A nanobody against a DUF6968 protein from Polyangium

An arginine on a loop of the target sat within reach of much of the starting nanobody's CDR2, which met it with a salt bridge, a backbone hydrogen bond and side-chain packing. That target was a DUF6968 domain-containing protein from Polyangium, possibly just one domain of it. Every structure here was computed, and each verdict came from a predicted interface, with no affinity measured.

The target sequence: MKAKSKTPVKKLPPSWIAEREYTRLDVPGRVVVRIGCPEPDPIKSAHGEVWRCPLQIEGLDLTQIEDLRLDKDAPLFGYGVDSMDALKNAFRSIHVLLKRHGTPLRWERTQEETFGLPVQVPTGYGVEFDRRMEEVINAIDAAISERLRPFYEQMERYEARRKARKKPRTE

The starting nanobody: QVQLVESGGGLVQSGDSLRLSCTASGRTFGIYLMGWYRQAPGKRRELVADITYSGRTNYADSVKGRFTISRDNTKDTVYLQMNSLKPEDTAVYYCNAFDLNQDGDYWGKGTQVTVSS

The predicted pose of the binder on its target:
């Protein structure tokens, strides 16, 4: 029996294109975040064509975020002016939801509590603003790297000594 | 950025009705939550009503049954119908919008509602 209908069914299919798993640090359990394929928003806007990107957070009760009054099983989306913008905003929305929920999470294979998602930098103010923002971010990164340099140098010396003990001395 | 413009405030008598409107302009895609807060002199700003993108409403106990919030997503506009106004409803009413993508609230400049006895 064919599953196709004459009218496309507009629902949120679980055709996820990306996911990440976290370990909860407050109670035993895991959280999975997912991103779906961007699609045109069926709700018309005064601002013209709008795109939405499905997202999901499984393993957290998002209704606990009181200010948002999210429905338990309601679909969630990132919105944008095109599919790329909507996809970017889906990552942003996941970040915001995790942050607002406040449950401590560890991204697998790290020792630190982190979401591992990009921090938002304002866009749309033009190339000169973007360049200046990159300069600020690079300066912060350099300052952090300087603070951590003794630690990294210690680890490099440890790894070099490990590899020297394991490396065959045939040449 | 998003800008919010309120309208509809004024001076009315106890028992009268007013309708507030607030229109969002600028980059308004997917504003998840819109609503109204009020602040009377010497008091904290308090939630009056809000409404989600899907139309779910929430009201402060003090206004339930008298106020109705509604939203037109095609115009990025939220409305507050205020019936059976009382002197204690006198306040500056602020429009609020929350954009999930930006993790930020936007606020209007407010509109004065004064209810005389």
């Amino acid at each position: 029996m064919k599953a196709k209908s004459k009218t496309p069914v507009k629902k949120l299919p679980p055709s996820w294109i990306a996911e990440r798993e976290y370990t909860r640090l407050d109670v035993p359990g895991r959280v999975v975040v997912r991103i779906g394929c961007p699609e045109p928003d069926p709700i018309k806007s005064a601002h013209g064509e709008v795109w939405r990107c499905p997202l999901q957070i499984e393993g957290l009760d998002l209704t606990q975020i009181e200010d948002l009054r999210l429905d338990k099983d309601a679909p969630l989306f990132g919105y944008g002016v095109d599919s790329m913008d909507a996809l970017k905003n889906a990552f942003r929305s996941i970040h915001v939801l995790l942050k607002r929920h406040g449950t401590p999470l560890r991204w697998e294979r790290t020792q630190e509590e982190t979401f591992g998602l990009p921090v938002q930098v304002p866009t749309g103010y033009g190339v000169e603003f973007d360049r200046r923002m990159e300069e600020v971010i690079n300066a912060i990164d350099a300052a952090i790297s300087e603070r951590l340099r003794p630690f990294y140098e210690q680890m490099e010396r440890y790894e070099a000594r490990r590899k020297a003990r394991k490396k065959p001395r045939t040449e | 950025q998003v800008q919010l413009v309120e309208s509809g405030g004024g001076l009315v008598q106890s028992g009268d009705s007013l309708r507030l409107s607030c229109t969002a302009s600028g980059r308004t895609f997917g504003i998840y939550l819109m609503g109204w807060y009020r602040q009377a002199p010497g008091k904290r700003r308090e939630l009056v009503a809000d409404i989600t993108y899907s139309g779910r409403t929430n009201y402060a106990d003090s206004v339930k049954g008298r106020f109705t919030i509604s939203r037109d997503n095609t115009k990025d506009t939220v409305y507050l119908q205020m019936n059976s106004l009382k002197p204690e409803d006198t306040a500056v009413y602020y429009c609020n919008a929350f954009d999930l993508n930006q993790d930020g609230d936007y606020w209007g400049k407010g509109t004065q509602v004064t209810v005389s006895s």

Residues are numbered sequentially along each chain, without an antibody numbering scheme. The arginine was the target's Arg69. Nearby, the binder's CDR1 lay against the target's Val50 and Val81, while CDR3 covered a helical face running from Asn89 to Arg100. Each step made swaps in the running best and was judged against it.

We begin with Tyr32Asn/Gly104Val, which was predicted to be tolerated, with no gain. In CDR1, Tyr32 had hydrogen-bonded to the backbone of the target's Leu68 and rested on Leu70, whereas the shorter asparagine held no lasting contact. Neither residue at CDR3 position 104 engaged the target. The tyrosine's contacts seemed dispensable here, and the starting design stayed.

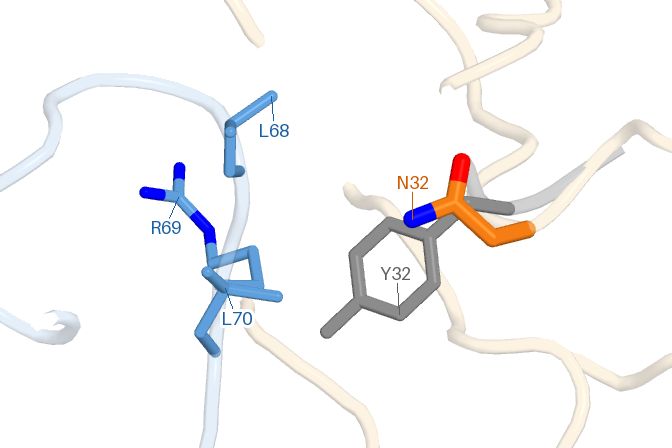
Tyr32Asn beside the target's Leu68, Arg69 and Leu70, with the old side chain gray, the new one orange and target residues blue. These views use one predicted model apiece and draw its polar contacts as dashes; the description keeps to bonds found in a majority of the models.

Asn58Gly/Phe98Tyr was predicted to boost binding. In CDR3, Phe98 had lain against the target's Leu68 and Arg100. Tyrosine kept that packing and added a hydrogen bond to Arg100, as its hydroxyl allows. In CDR2, glycine gave up most of Asn58's contact with the target's Arg69. The new bond was the likelier source of the gain, though the swaps came together, and both entered the running best.

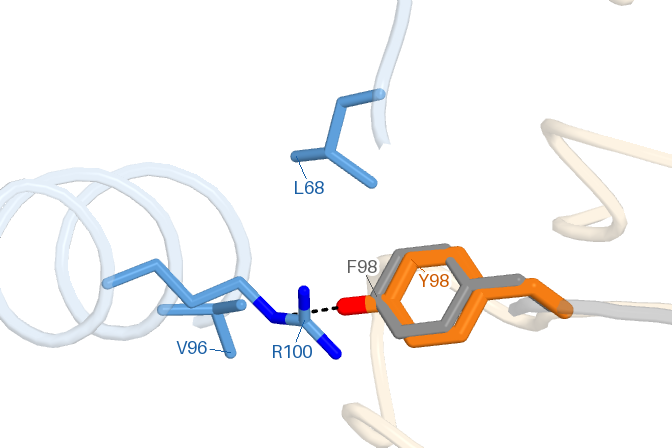
Phe98Tyr with the target's Leu68, Val96 and Arg100.

With Gly26His/Gln102Ser, predicted binding was essentially unchanged. CDR1 position 26 only grazed the target's His47 either way. In CDR3, serine dropped the hydrogen bond that Gln102 was making to the target's Arg92, and the binder's Asn101 lost bonds too, while framework Asp76 picked up the target's His47. These shifts may have offset each other, and neither swap was kept.

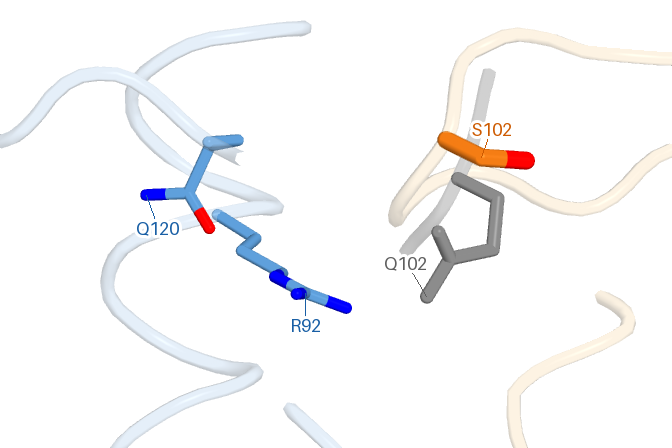
Gln102Ser near the target's Arg92 and Gln120.

Tyr98Glu/Leu100Ser was predicted to be severely damaging. The model could no longer place the nanobody with confidence, so there were no new contacts to read. The binder's Leu100 had sat on the target's Ser93, Val96 and Leu97, and Tyr98 on Leu68 and Arg100. Replacing both with polar side chains probably removed the hydrophobic core of the interface. The pair was dropped.

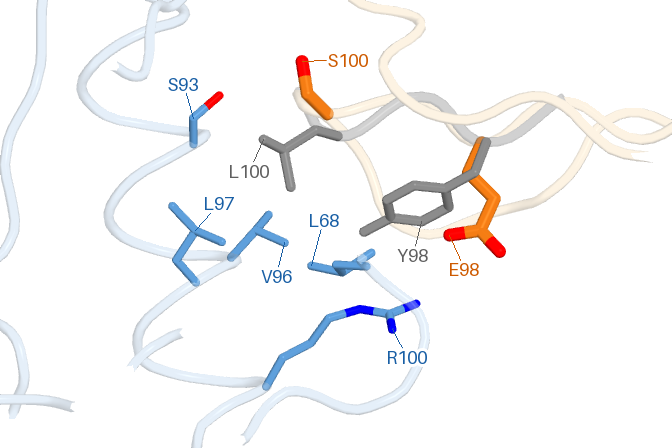
Leu100Ser and Tyr98Glu laid onto the earlier pose, with the target's Leu68, Ser93, Val96, Leu97 and Arg100.

The CDR1 pair Arg27Thr/Thr28Tyr was computed to be neutral. Arg27 had formed a salt bridge with the target's Asp85, whereas threonine merely brushed Val81. Thr28 had been at the fringe of the target's His47, and tyrosine found no stable partner. The salt bridge apparently counted for little, as is common for exposed ones, and the running best stood.

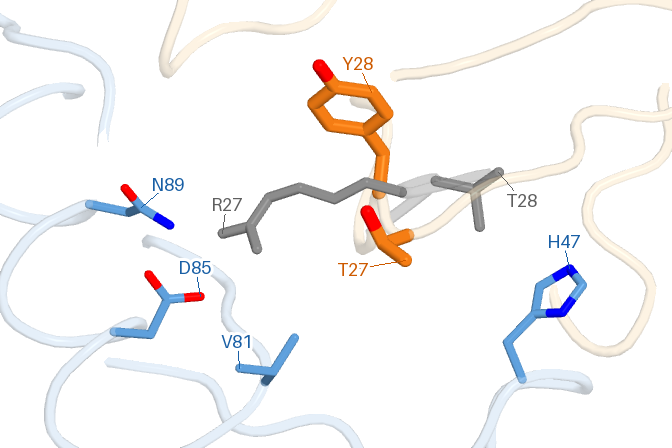
Thr28Tyr and Arg27Thr near the target's His47, Val81, Asp85 and Asn89.

Phe29Met/Thr57Gln left the nanobody about as likely to bind, by the model. In CDR1, Phe29 had covered the target's Val50, Tyr79, Gly80 and Val81, and methionine retained Val50 and Gly80. CDR2 position 57 stayed marginal to the target's Arg69. This suggested that the valine patch did not need an aromatic ring, but the swaps were not adopted.

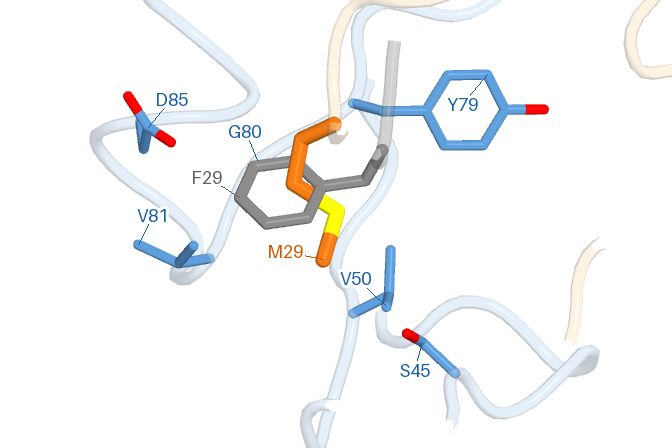
Phe29Met with the target's Ser45, Val50, Tyr79, Gly80, Val81 and Asp85.

Predicted binding was stronger with Phe29Leu/Asn101Tyr. Leucine let go of the target's Tyr79 but held Val50, Gly80 and Val81. In CDR3, Tyr101 preserved the asparagine's hydrogen bonds to the target's Tyr79 backbone and Arg92, along with its packing on Asn89. It lost a bond to Ser93 but now lay against Arg92. Aromatic rings pack well on arginine, which may have helped, although leucine could share the credit. Both were carried forward.

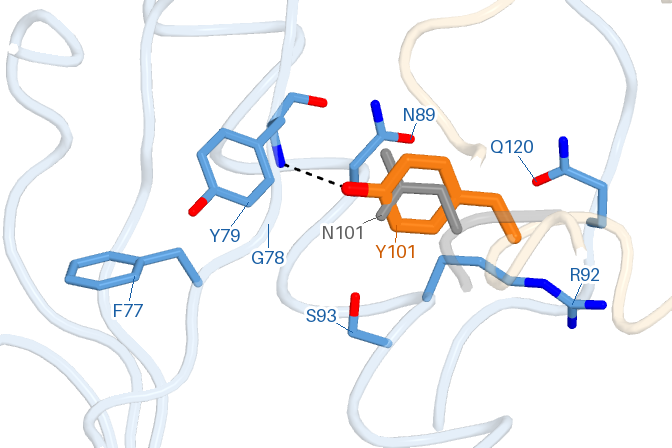
Asn101Tyr among the target's Phe77, Gly78, Tyr79, Asn89, Arg92, Ser93 and Gln120.

Tyr32His/Tyr53Arg was computed to be favorable. In CDR2, Tyr53 had hydrogen-bonded to the target's Asp41 and leaned on Tyr79. Arginine kept the Tyr79 contact and turned the bond into a salt bridge, a natural match for a carboxylate. His32 still held the target's Leu68 but released Leu70, and the binder's Leu33 and Arg56 gained packing on Arg69. Either change could have contributed, and the pair joined the running best.

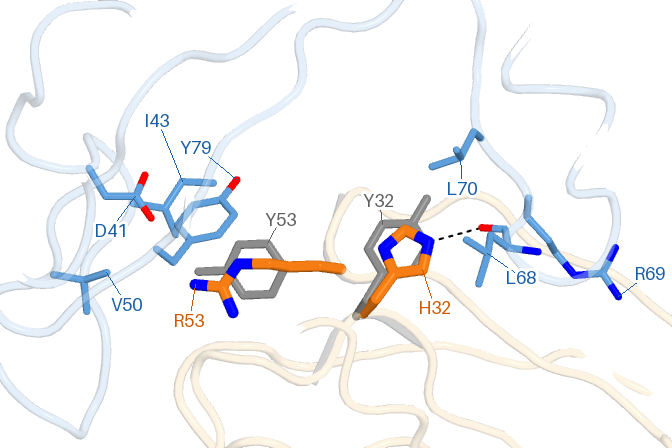
Tyr32His and Tyr53Arg with the target's Asp41, Ile43, Val50, Leu68, Arg69, Leu70 and Tyr79.

His32Ile/Leu100His was predicted to diminish binding sharply. Isoleucine, lacking a polar side chain, lost the bond to the backbone of the target's Leu68, and the binder's Leu33 and Arg56 lost packing on that stretch. His100 actually added contacts, bonding to the target's Ser93 and reaching Leu97. Burying a polar ring against Val96 and Leu97 may have cost more than those contacts returned. Neither swap survived.

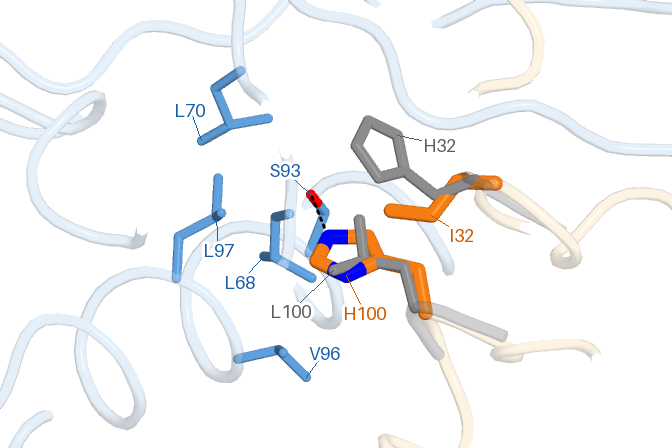
Leu100His and His32Ile with the target's Leu68, Leu70, Ser93, Val96 and Leu97.

Leu29Ser/Asp103Arg made the design far less likely to bind, by the model. Serine kept only the target's Gly80 and left both valines. In CDR3, Asp103 had packed on the target's Val96 and formed salt bridges with Lys99 and Arg100. Arginine lost all of that, presumably repelled by those positive charges. Hydrogen bonds from the binder's Gln1, Arg27 and Thr28 also vanished. Both swaps were plausible culprits, and both were discarded.

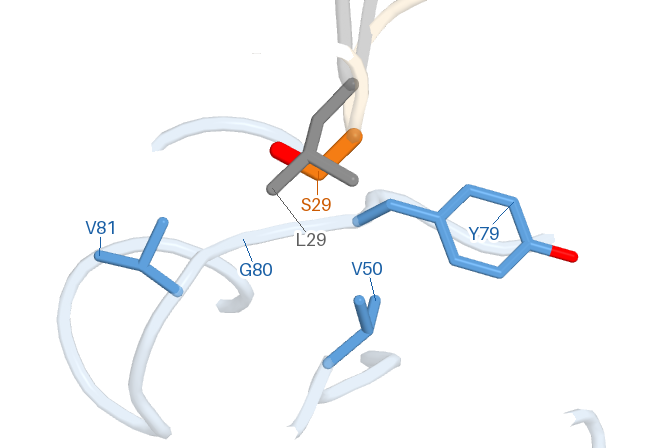
Leu29Ser beside the target's Val50, Tyr79, Gly80 and Val81.

Tyr98Phe/Tyr101Lys was computed to be unfavorable. Phenylalanine kept the packing at position 98 but gave up the hydrogen bond to the target's Arg100. Lys101 still lay on the target's Asn89 and Arg92, yet lost the bond to the Tyr79 backbone and brought a positive charge beside an arginine. The result fitted a role for both tyrosine hydroxyls without separating them, and the tyrosines stayed.

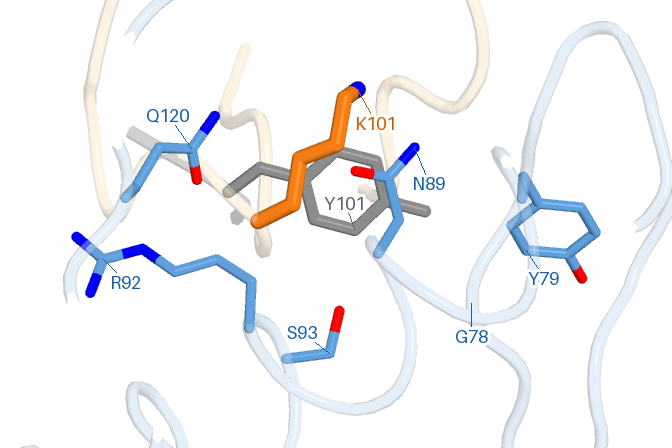
Tyr101Lys among the target's Gly78, Tyr79, Asn89, Arg92, Ser93 and Gln120.

For the CDR2 pair Thr52Tyr/Arg56Asp, predicted binding was much weaker. Arg56 had bonded to the backbone of the target's Arg69 and formed a salt bridge with Asp71. Aspartate instead set like charges together. The pose shifted, with Asp56 meeting the target's Lys6 and Thr7, and Tyr52, replacing a threonine that had hardly made contact, lying on Lys4, Leu70 and Asp71. The binder's His32 and Leu33 lost the target's Leu68. Repulsion, added bulk or both may have forced the move, and the running best was unchanged.

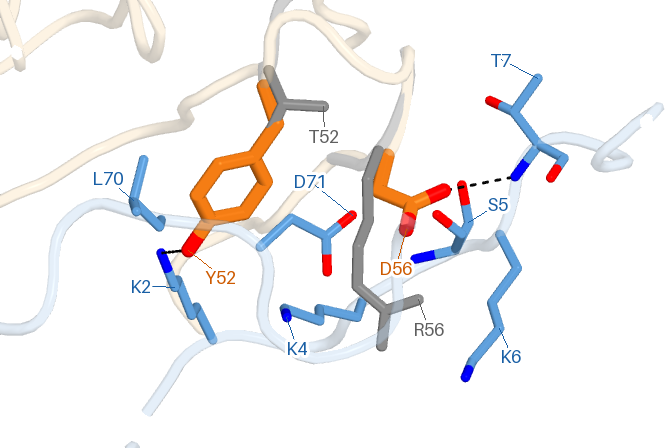
Arg56Asp and Thr52Tyr, with the old binder laid onto the new pose, near the target's Lys2, Lys4, Ser5, Lys6, Thr7, Leu70 and Asp71.

Leu29Gly/Thr57Ser was predicted to diminish binding. With no side chain, Gly29 left the target's Val50, Gly80 and Val81 uncovered, and neighboring Thr28 lost its bond to the target's His47. Position 57 remained peripheral, so the missing leucine was the likelier cause. These swaps were set aside.

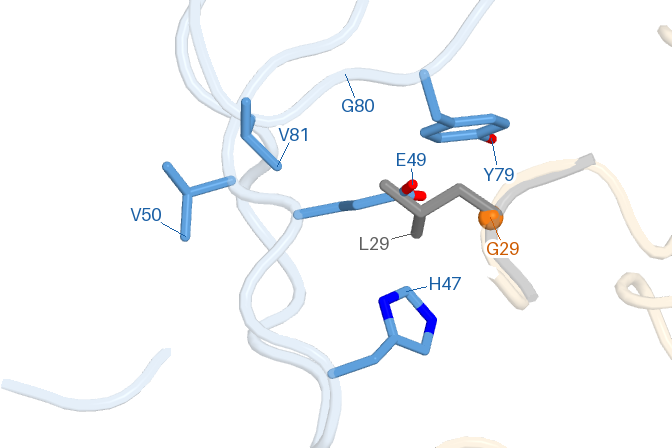
Leu29Gly near the target's His47, Glu49, Val50, Tyr79, Gly80 and Val81.

His32Tyr/Tyr101Glu was less likely to bind, by the model. Tyr32 kept hold of the target's Leu68 and regained Leu70, though the binder's Leu33 slipped off Arg69. Glu101 retained the tyrosine's hydrogen bonds but no longer packed on the target's Arg92, and no salt bridge appeared. Hydrogen bonding alone may therefore have been insufficient at position 101, but the swap at 32 clouded that inference. Neither was kept.

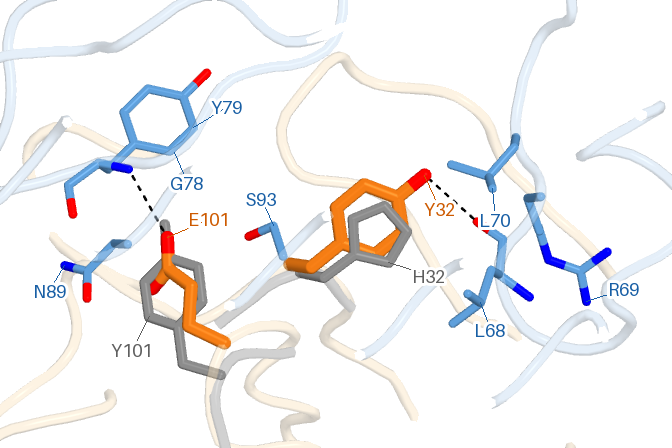
Tyr101Glu and His32Tyr with the target's Leu68, Arg69, Leu70, Gly78, Tyr79, Asn89 and Ser93.

Leu100Phe/Tyr101Trp was computed to be strongly unfavorable. Phe100 left the target's Ser93 and lay on Leu68, Val96 and Leu97. Trp101 kept the target's Asn89 and Arg92 and reached Gln120, but lost the bond to the Tyr79 backbone. The contacts hardly explained so large a drop, though the bigger neighboring rings may have fitted poorly. This pair was also dropped.

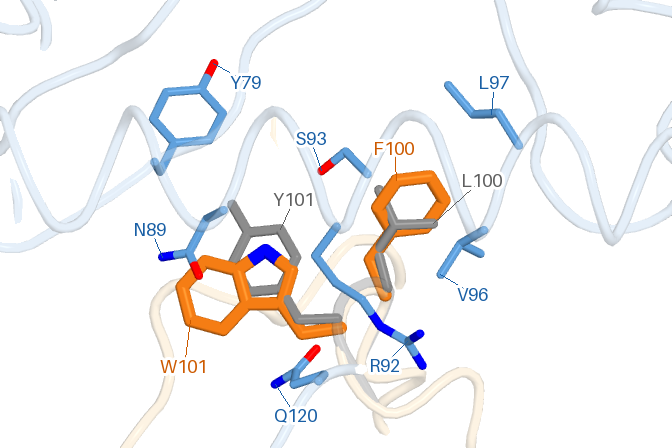
Tyr101Trp and Leu100Phe with the target's Tyr79, Asn89, Arg92, Ser93, Val96, Leu97 and Gln120.

The best design overall thus carried Phe29Leu/Tyr32His/Tyr53Arg/Asn58Gly/Phe98Tyr/Asn101Tyr. Its predicted binding was far stronger than at the start, with moderate confidence in the modelled interface.

Its sequence: QVQLVESGGGLVQSGDSLRLSCTASGRTLGIHLMGWYRQAPGKRRELVADITRSGRTGYADSVKGRFTISRDNTKDTVYLQMNSLKPEDTAVYYCNAYDLYQDGDYWGKGTQVTVSS

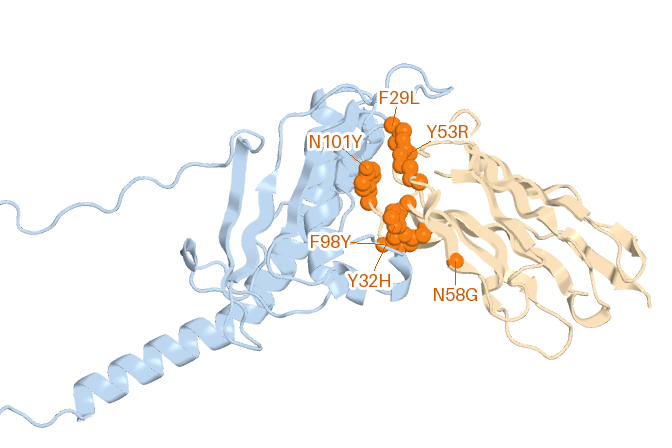
The whole final complex, with the target pale blue, the binder pale orange and side chains that differ from the start as orange spheres.

So what did this target want? With the caution that swaps always came in pairs, the predictions favored a CDR3 with Tyr98 on the target's Leu68 and Arg100, a medium-sized aliphatic Leu100 on Val96, and Tyr101 both packing on Arg92 and bonding to the Tyr79 backbone. In CDR1 they favored a hydrophobic side chain such as Leu29 over the target's Val50 and Val81, and His32 against Leu68. They also favored matched charges, with the binder's Arg53 facing the target's Asp41, Arg56 facing Asp71, and Asp103 facing Lys99 and Arg100. The binder's Asp50, never varied, paired with the target's Arg69.

The predictions disfavored designs that reversed the charge at binder positions 56 or 103, shrank 29 to serine or glycine, made 100 polar or aromatic, or replaced Tyr101 with a charged or larger residue. Changes at 26, 27, 28, 57, 102 and 104 appeared to matter little.